# Designing a minibinder against ribose 5-phosphate isomerase B

The target is bacterial ribose 5-phosphate isomerase B.

Target sequence: MTPSRIVFATDHAGYPLKETLKQYLQDKGVDIVDTGAFSEDVVDYPEIMRKGAAAVLEYGCLGIFLGGSGNGEAIAANKVSGIRAAVVWSEETAKLARAHNDANVMCLGGRLIDPDMAKKCSDVFLSTAFEGGRHEKRVKDLE

Starting binder sequence: LDEELRGMSTEELERALEEWDERYRRIARRGNEQKGPEAQASPEGRARRQATLQRASEATDVVIAILRELRRRAAQ

Folding the sequences together gives this model.
């Protein structure tokens, strides 16, 4: 059995939640690639997001990116060709990001989302497959 | 880095990929070992873990570069 893999990327505001989710997913056997940040010190988050996006694409896996609200992280990630980043705040939005939009990056707002909900979103994001079908053309048109 | 990779055979790149991925995992495991409350209580402990994780991240830069070169060759 090949374990799931997840790329983490965060700015300083998302760092505490990243460490919580990283531990949670490691305890479940998920293979973690952590591209930063590595402290709560203020960082150049667009560069960190570009590194995380590159890891998602080159490792061929999903990513969880975090910031204060998640919006800046999603905007930065979506500028990288091949990334489909979606801001998630509930189990439903995590499911639909994958199932309908083939999102390969889930963005979380570390100042906004409750840690228990973030764990639930992570579980749903990792376990939900893209449905294809009627959604496939729409997703391709975004490319 | 990319120029050095272009000069390597595909077999050499695949071997380097395995070596650097293992290096990442070894360093990342060390960072997990540095997570405890006592290690995080002091500025020195926090700095040590941050440096360890930065070294792990630098290993992933190499892995990503190798994967990118292998993909470039496959597209030709």
């Amino acid at each position: 059995m090949t374990p799931s893999r997840i790329v983490f990327a965060t700015d300083h505001a998302g760092y505490p939640l990243k460490e919580t989710l990283k531990q949670y997913l490691q305890d479940k056997g998920v293979d973690i690639v952590d591209t930063g940040a590595f402290s709560e010190d203020v960082v150049d988050y667009p560069e960190i997001m570009r590194k995380g996006a590159a890891a998602v694409l080159e490792y061929g896996c999903l990513g969880i990116f975090l910031g204060g609200s998640g919006n800046g992280e999603a905007i930065a990630a979506n500028k990288v060709s091949g990334i489909r980043a979606a801001v998630v705040w509930s189990e439903e939005t995590a499911k639909l990001a994958r199932a309908h939009n083939d999102a390969n990056v889930m963005c979380l707002g570390g100042r906004l989302i409750d840690p228990d909900m973030a764990k639930k979103c992570s579980d749903v994001f990792l376990s939900t497959a893209f449905e294809g079908g009627r959604h496939e053309k729409r997703v391709k048109d975004l490319e | 880095l990319d120029e050095e990779l272009r000069g390597m055979s595909t077999e050499e790149l695949e071997r380097a990929l395995e070596e650097w991925d293992e290096r990442y995992r070894r360093i990342a495991r060390r960072g997990n070992e540095q997570k405890g409350p006592e290690a995080q209580a002091s500025p020195e402990g926090r700095a040590r873990r941050q440096a360890t994780l930065q070294r792990a991240s630098e290993a992933t830069d190499v892995v990503i570069a190798i994967l990118r070169e292998l993909r470039r060759r496959a597209a030709q």

Every structure and binding outcome described here is a computational prediction, not a measurement.

## Helix 4 against the target's Y59

Round 1 applies V63I to the starting binder, which serves as the reference until a variant improves on it. For this variant, we would expect binding to be much weaker than the reference's. V63, in the binder's helix 4, packs against the target's Y59, whereas the isoleucine variant cannot be placed reliably on the target. Isoleucine is just one carbon larger, so a reasonable inference is that this spot has little room to spare. Valine stays.

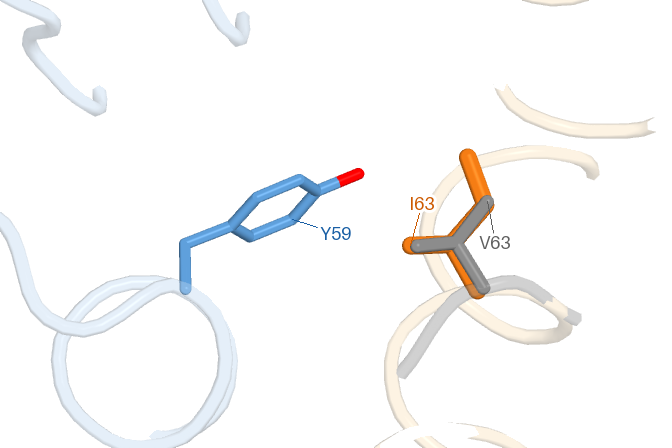
V63I beside the target's Y59, with the variant laid onto the earlier design's pose, the old side chain in gray, the new one in orange and the target residue in blue. These views use one predicted model apiece and draw its polar contacts as dashes; a bond that most other predictions lack is treated as absent in the text.

## The F38 loop and the E19 helix

Round 2 introduces Q54K, and the variant is predicted to gain affinity for the target. Q54, also in helix 4, only grazes F38, an aromatic residue in a target loop, while K54 packs against it. Lysine carries its charge at the end of a flexible hydrocarbon chain, and that chain probably makes a better partner for the ring than glutamine does. The Q54K variant becomes the reference.

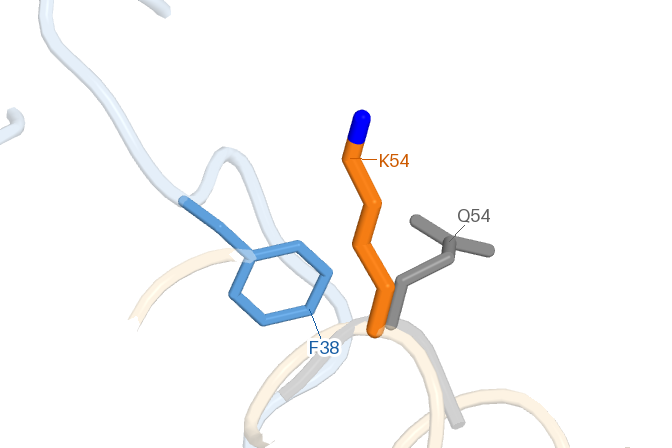
Q54K beside the target's F38.

Round 3 combines K35M, Q50A and L67A. Calculations indicate that the set strongly disfavors complex formation. In the reference, K35 of helix 2 forms a salt bridge with the target's E19 and hydrogen bonds to the E19 backbone and to Q23. Uncharged methionine merely brushes E19. In helix 4, A50 still packs on the target's F38 as glutamine did, but A67 keeps leucine's contact with the target's E58 while losing Y59.

Elsewhere, the binder's D21 gains a salt bridge with the target's R5, and its I64 reaches the target's A54, evidently without making up the difference. The losses at binder positions 35 and 67 are plausible causes, but the round cannot separate them. None of the mutations is kept.

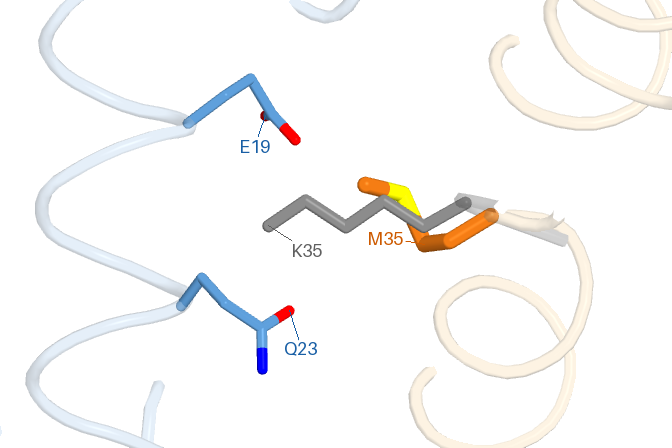
K35M with the target's E19 and Q23.

## Helix 4 along E58 and F38

Round 4 makes the single mutation R71K. Against the reference, it likely loses on binding by a wide margin. R71, near the end of helix 4, forms a salt bridge with the target's E58, and the lysine variant has no dependable bound structure. Lysine preserves the positive charge and can also pair with glutamate, so the contacts do not explain so large an effect. The reference is unchanged.

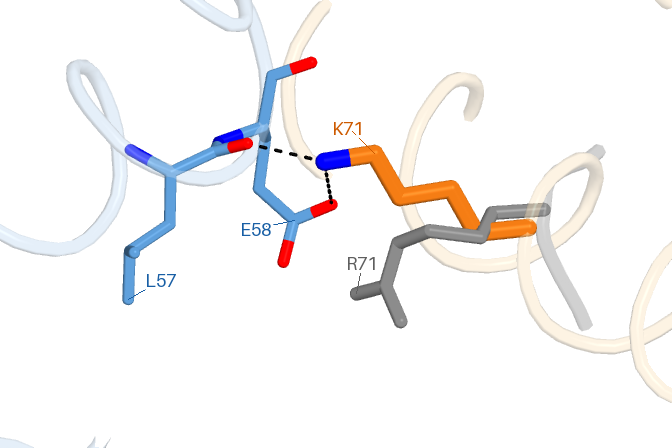
R71K with the target's L57 and E58.

Round 5 brings together K35Q, L53F and L67Y. We would expect far weaker binding from this variant than from the reference. Glutamine removes the charge with which K35 pairs with the target's E19. The other mutations put aromatic rings in place of leucines that already pack against the target, L53 on F38 and L67 on E58 and Y59. No convincing complex emerges, so the new contacts are unknown. Lost charge, crowding or both could be responsible, and the set is dropped.

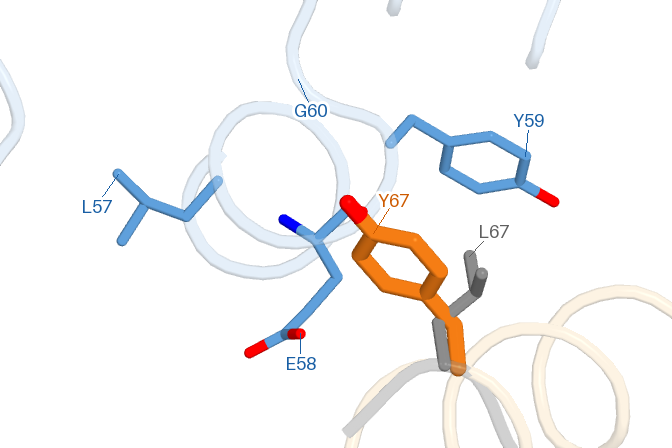
L67Y near the target's L57, E58, Y59 and G60, with the variant laid onto the earlier design's pose.

Round 6 tests K54E, which is predicted to lose much of the reference's affinity. Glutamate still packs on the target's F38, so the mere presence of that contact does not explain the result. The order at this position, lysine ahead of glutamine and glutamate well behind lysine, suggests that charge matters as well as packing. The target's sequence has E40 and D41 just after F38, which may make the area unwelcoming to an acid at position 54, although no direct repulsion is seen. K54 stays.

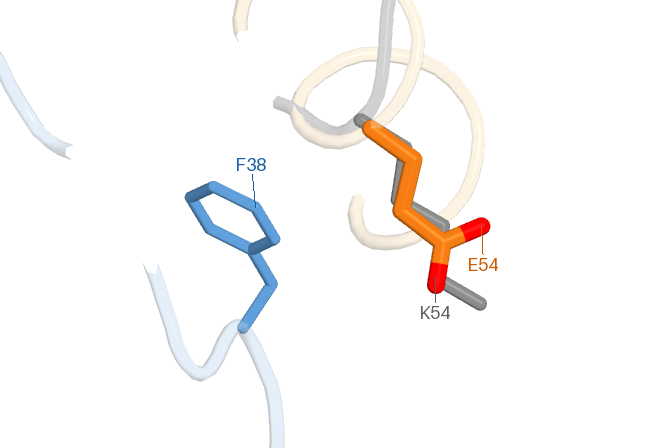
K54E beside the target's F38.

Round 7 makes the mutation L67I. The calculations indicate that it heavily disfavors complex formation. L67 lies against the target's E58 and Y59, but with isoleucine the binder's placement becomes uncertain. These side chains have the same atoms and differ in where they branch. Isoleucine branches next to the backbone, which may spoil the fit or suit the helix less well. The implication is that shape matters here beyond hydrophobicity, and leucine is retained.

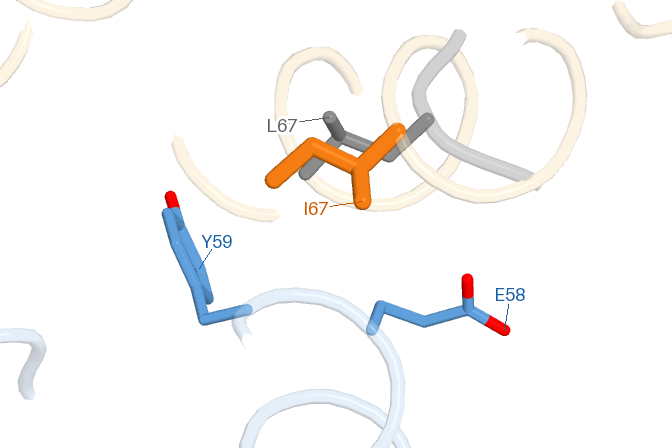
L67I with the target's E58 and Y59.

## The target's D31–D34 strand and its surroundings

Round 8 introduces Y24N in helix 2. Against the reference, it likely loses heavily on binding. Y24 hydrogen bonds to the backbone of the target's I32 and D34 and packs on I32 and V33, all in one strand. The asparagine variant yields no trustworthy complex. Asparagine can form hydrogen bonds, but it is probably too short to reach the strand and cover its side chains. It is not adopted.

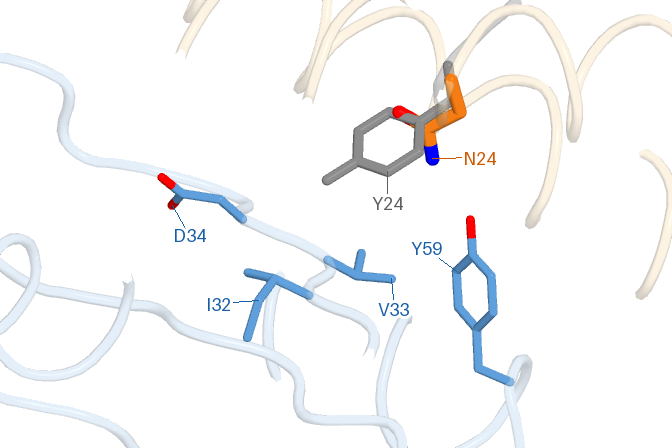
Y24N near the target's I32, V33, D34 and Y59, with the variant laid onto the earlier design's pose.

Round 9 combines T60K, L67K and R71K, all in helix 4. For this variant, we would expect binding to be far weaker than the reference's. T60 sits in light contact with the target's V33, K51 and Y59, so a lysine there could bring both excess bulk and repulsion from K51. L67K puts a charge at a packing position, and R71K alters the partner of the target's E58. With no reliable bound structure, blame cannot be divided, though R71K by itself fares as poorly on this reference. All three are discarded.

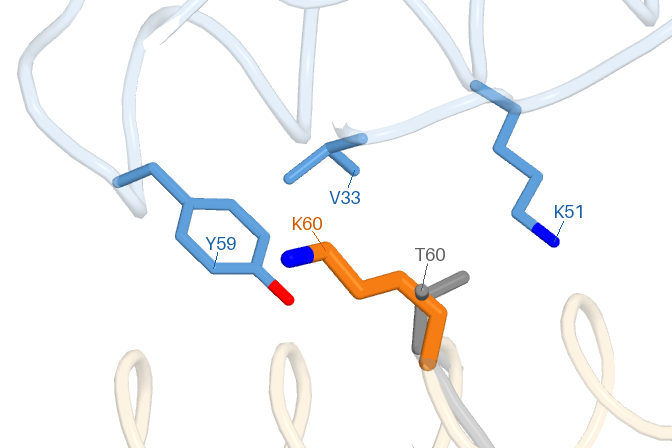
T60K near the target's V33, K51 and Y59, with the variant laid onto the earlier design's pose.

Round 10 tests Y24R, and the variant is predicted to gain substantial affinity. Like tyrosine, arginine hydrogen bonds to the backbone of the target's I32 and packs on V33. It gives up the D34 hydrogen bond and the packing on I32, but adds a salt bridge with D31 and a hydrogen bond to Y59. The binder's D21 also gains a salt bridge with the target's R5 and a hydrogen bond to Y59.

This arrangement puts like charges close together, the binder's R24 near the target's R5 and the binder's D21 near the target's D31. Each also has an oppositely charged partner, which plausibly offsets the repulsion. Arginine appears to supply the reach that asparagine lacks while tying the target's strand and helix into one polar network. Y24R joins Q54K in the reference.

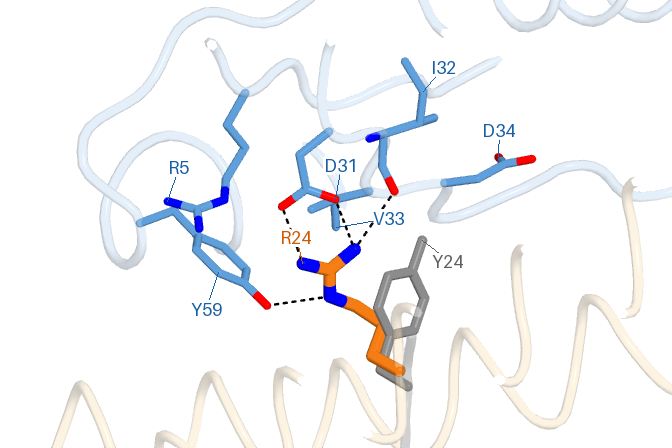
Y24R with the target's R5, D31, I32, V33, D34 and Y59.

Round 11 combines D21E, E33V and R71K. Calculations indicate that together they are roughly neutral toward complex formation. E21 keeps aspartate's contacts with the target's R5 and Y59 and no longer sits close to D31. Binder position 33 has no lasting contact with the target as either residue. K71 keeps the salt bridge with the target's E58, packs on it, and hydrogen bonds to the backbone of L57 and E58. Meanwhile, the binder's R25 trades packing on the target's D31 for a salt bridge, and R24 loses its packing on V33.

The set is not kept, but it shows that lysine can be accommodated at position 71. The outcome of round 4 therefore seems to depend on the surrounding design, perhaps because R24 now steadies the complex.

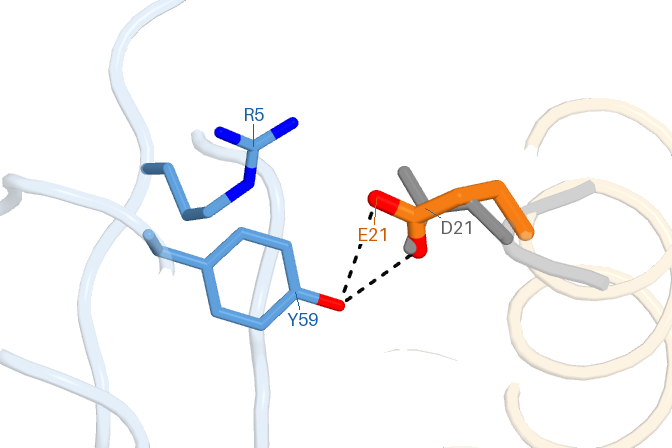
D21E with the target's R5 and Y59.

Round 12 applies R24Q, L67K and R71E. Against the reference, the variant likely loses badly on binding. Glutamine cannot form the salt bridge that R24 makes with the target's D31, lysine replaces the leucine packed on E58 and Y59, and glutamate at position 71 would face E58 with a like charge. The variant finds no well-defined position on the target. Any of these changes could contribute, and none is carried forward.

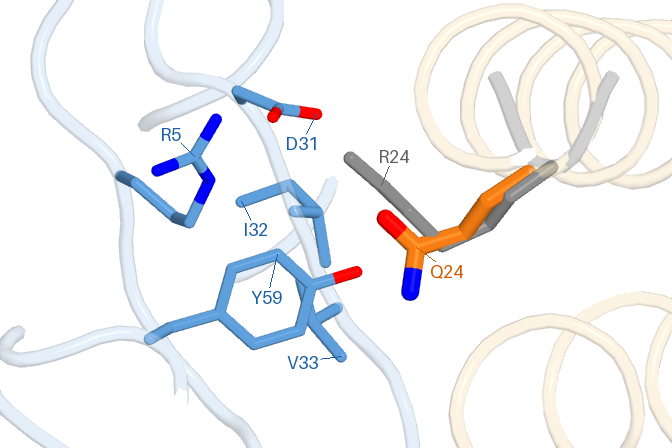
R24Q near the target's R5, D31, I32, V33 and Y59, with the variant laid onto the earlier design's pose.

Round 13 makes R24A alone. We would expect this variant to bind much more weakly than the reference. Alanine's methyl group cannot replace arginine's salt bridge with the target's D31 or its hydrogen bonds to I32 and Y59, and the bound arrangement becomes uncertain. Taken with Y24N, this suggests that position 24 needs a long side chain able to donate hydrogen bonds. R24 stays.

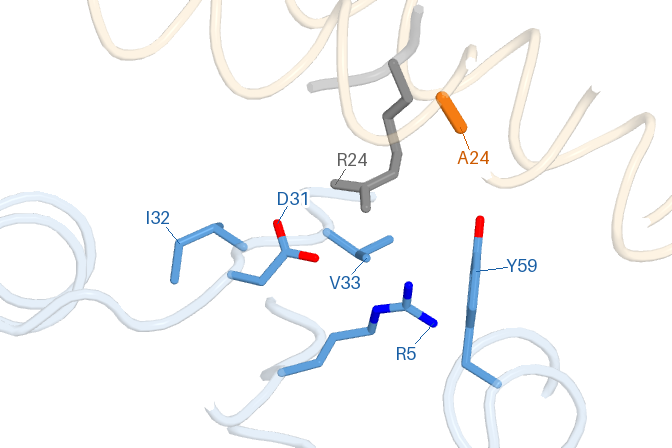
R24A with the target's R5, D31, I32, V33 and Y59.

## Helix 4 across V33, F38 and E58

Round 14 introduces T60V, which is predicted to keep about the reference's affinity. Valine resembles threonine in shape, with a methyl group in place of the hydroxyl, and both pack on the target's V33. Elsewhere, the binder's D21 loses its salt bridge with the target's R5, and R24 loses its packing on V33. The hydroxyl seems dispensable, but removing it brings no net benefit, so threonine remains.

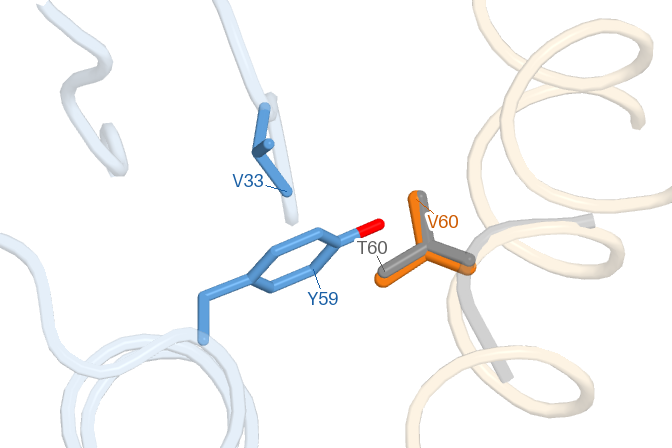
T60V with the target's V33 and Y59.

Round 15 tests Q50E. The calculations indicate that it has little effect on complex formation. Glutamate packs on the target's F38 just as glutamine does, although its charge now lies near the target's D41. That repulsion is apparently mild, perhaps because water screens it. Position 50 thus tolerates an acid that position 54 does not, even though both touch the same ring. The reference stands.

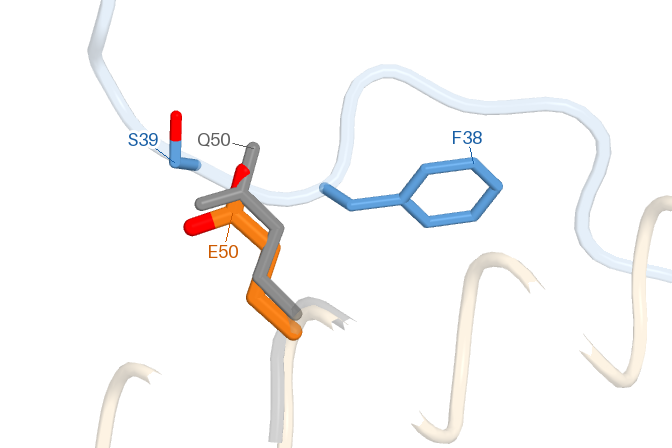
Q50E with the target's F38 and S39.

Round 16 combines Q50A, I64V and R71K. Against the reference, the variant likely wins on binding. A50 preserves the packing on the target's F38. V64 keeps isoleucine's contacts with the target's A55 and E58 and adds A54, possibly because the smaller side chain lets the helices settle closer. K71 retains arginine's salt bridge with E58 and again adds packing on it and hydrogen bonds to the backbone of L57 and E58.

No variant isolates these mutations on this reference, so the credit belongs to the set. All three enter the new reference.

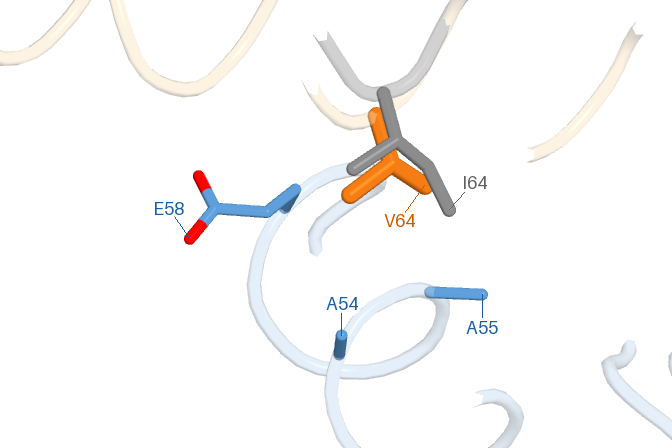
I64V with the target's A54, A55 and E58.

Round 17 makes the mutation K71H. For this variant, we would expect binding on par with the reference's. Histidine packs on the target's E58 and hydrogen bonds to it, but lacks lysine's salt bridge and backbone hydrogen bonds. In this design, a polar contact with E58 appears to suffice without a full positive charge. With no gain to show, the reference keeps K71.

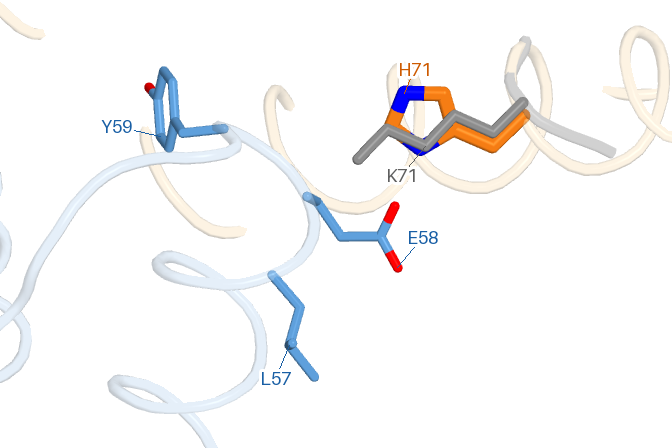
K71H with the target's L57, E58 and Y59.

## What the target wants from a binder

The best design overall is the round 16 variant, which carries Y24R, Q50A, Q54K, I64V and R71K. Its interface is modelled with confidence, and it is predicted to bind far better than the starting binder.

Final binder sequence: LDEELRGMSTEELERALEEWDERRRRIARRGNEQKGPEAQASPEGRARRAATLKRASEATDVVVAILRELKRRAAQ

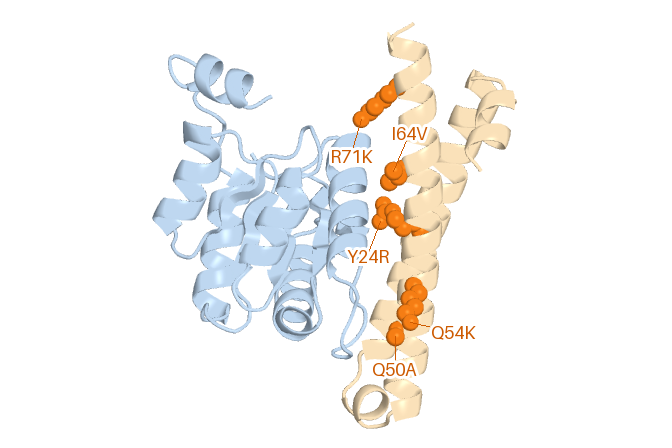
The whole final complex, with the target in pale blue, the binder in pale orange and the side chains that differ from the start as orange spheres.

On helix 2, the predictions favor arginine at position 24 most clearly. It reaches the target's D31, I32, V33 and Y59, supported by an acidic residue at binder position 21 that pairs with the target's R5. Short side chains at position 24 are best avoided. K35, which hydrogen bonds to the target's Q23 in the final model, is prudent to keep, though it is replaced only alongside other mutations.

Around the target's F38, the predictions favor lysine at binder position 54 and disfavor glutamate there. Position 50 is more permissive, and L53 and S57 complete the packing. The binder's R49 pairs with the target's E19 and its D61 with K51, but neither is tested.

Along the target's helix bearing E58 and Y59, the predictions favor closely fitted aliphatic side chains: valine at binder position 63, leucine at 67 and, as part of a combination, valine at 64. Even isoleucine is disfavored at 63 and 67. Threonine or valine suits position 60, against the target's V33. The target's E58 pairs with the binder's R68 and accepts arginine, lysine or histidine at position 71, although lysine is tolerated only in designs that also carry R24. On chemical grounds, an acid facing E58 is best avoided.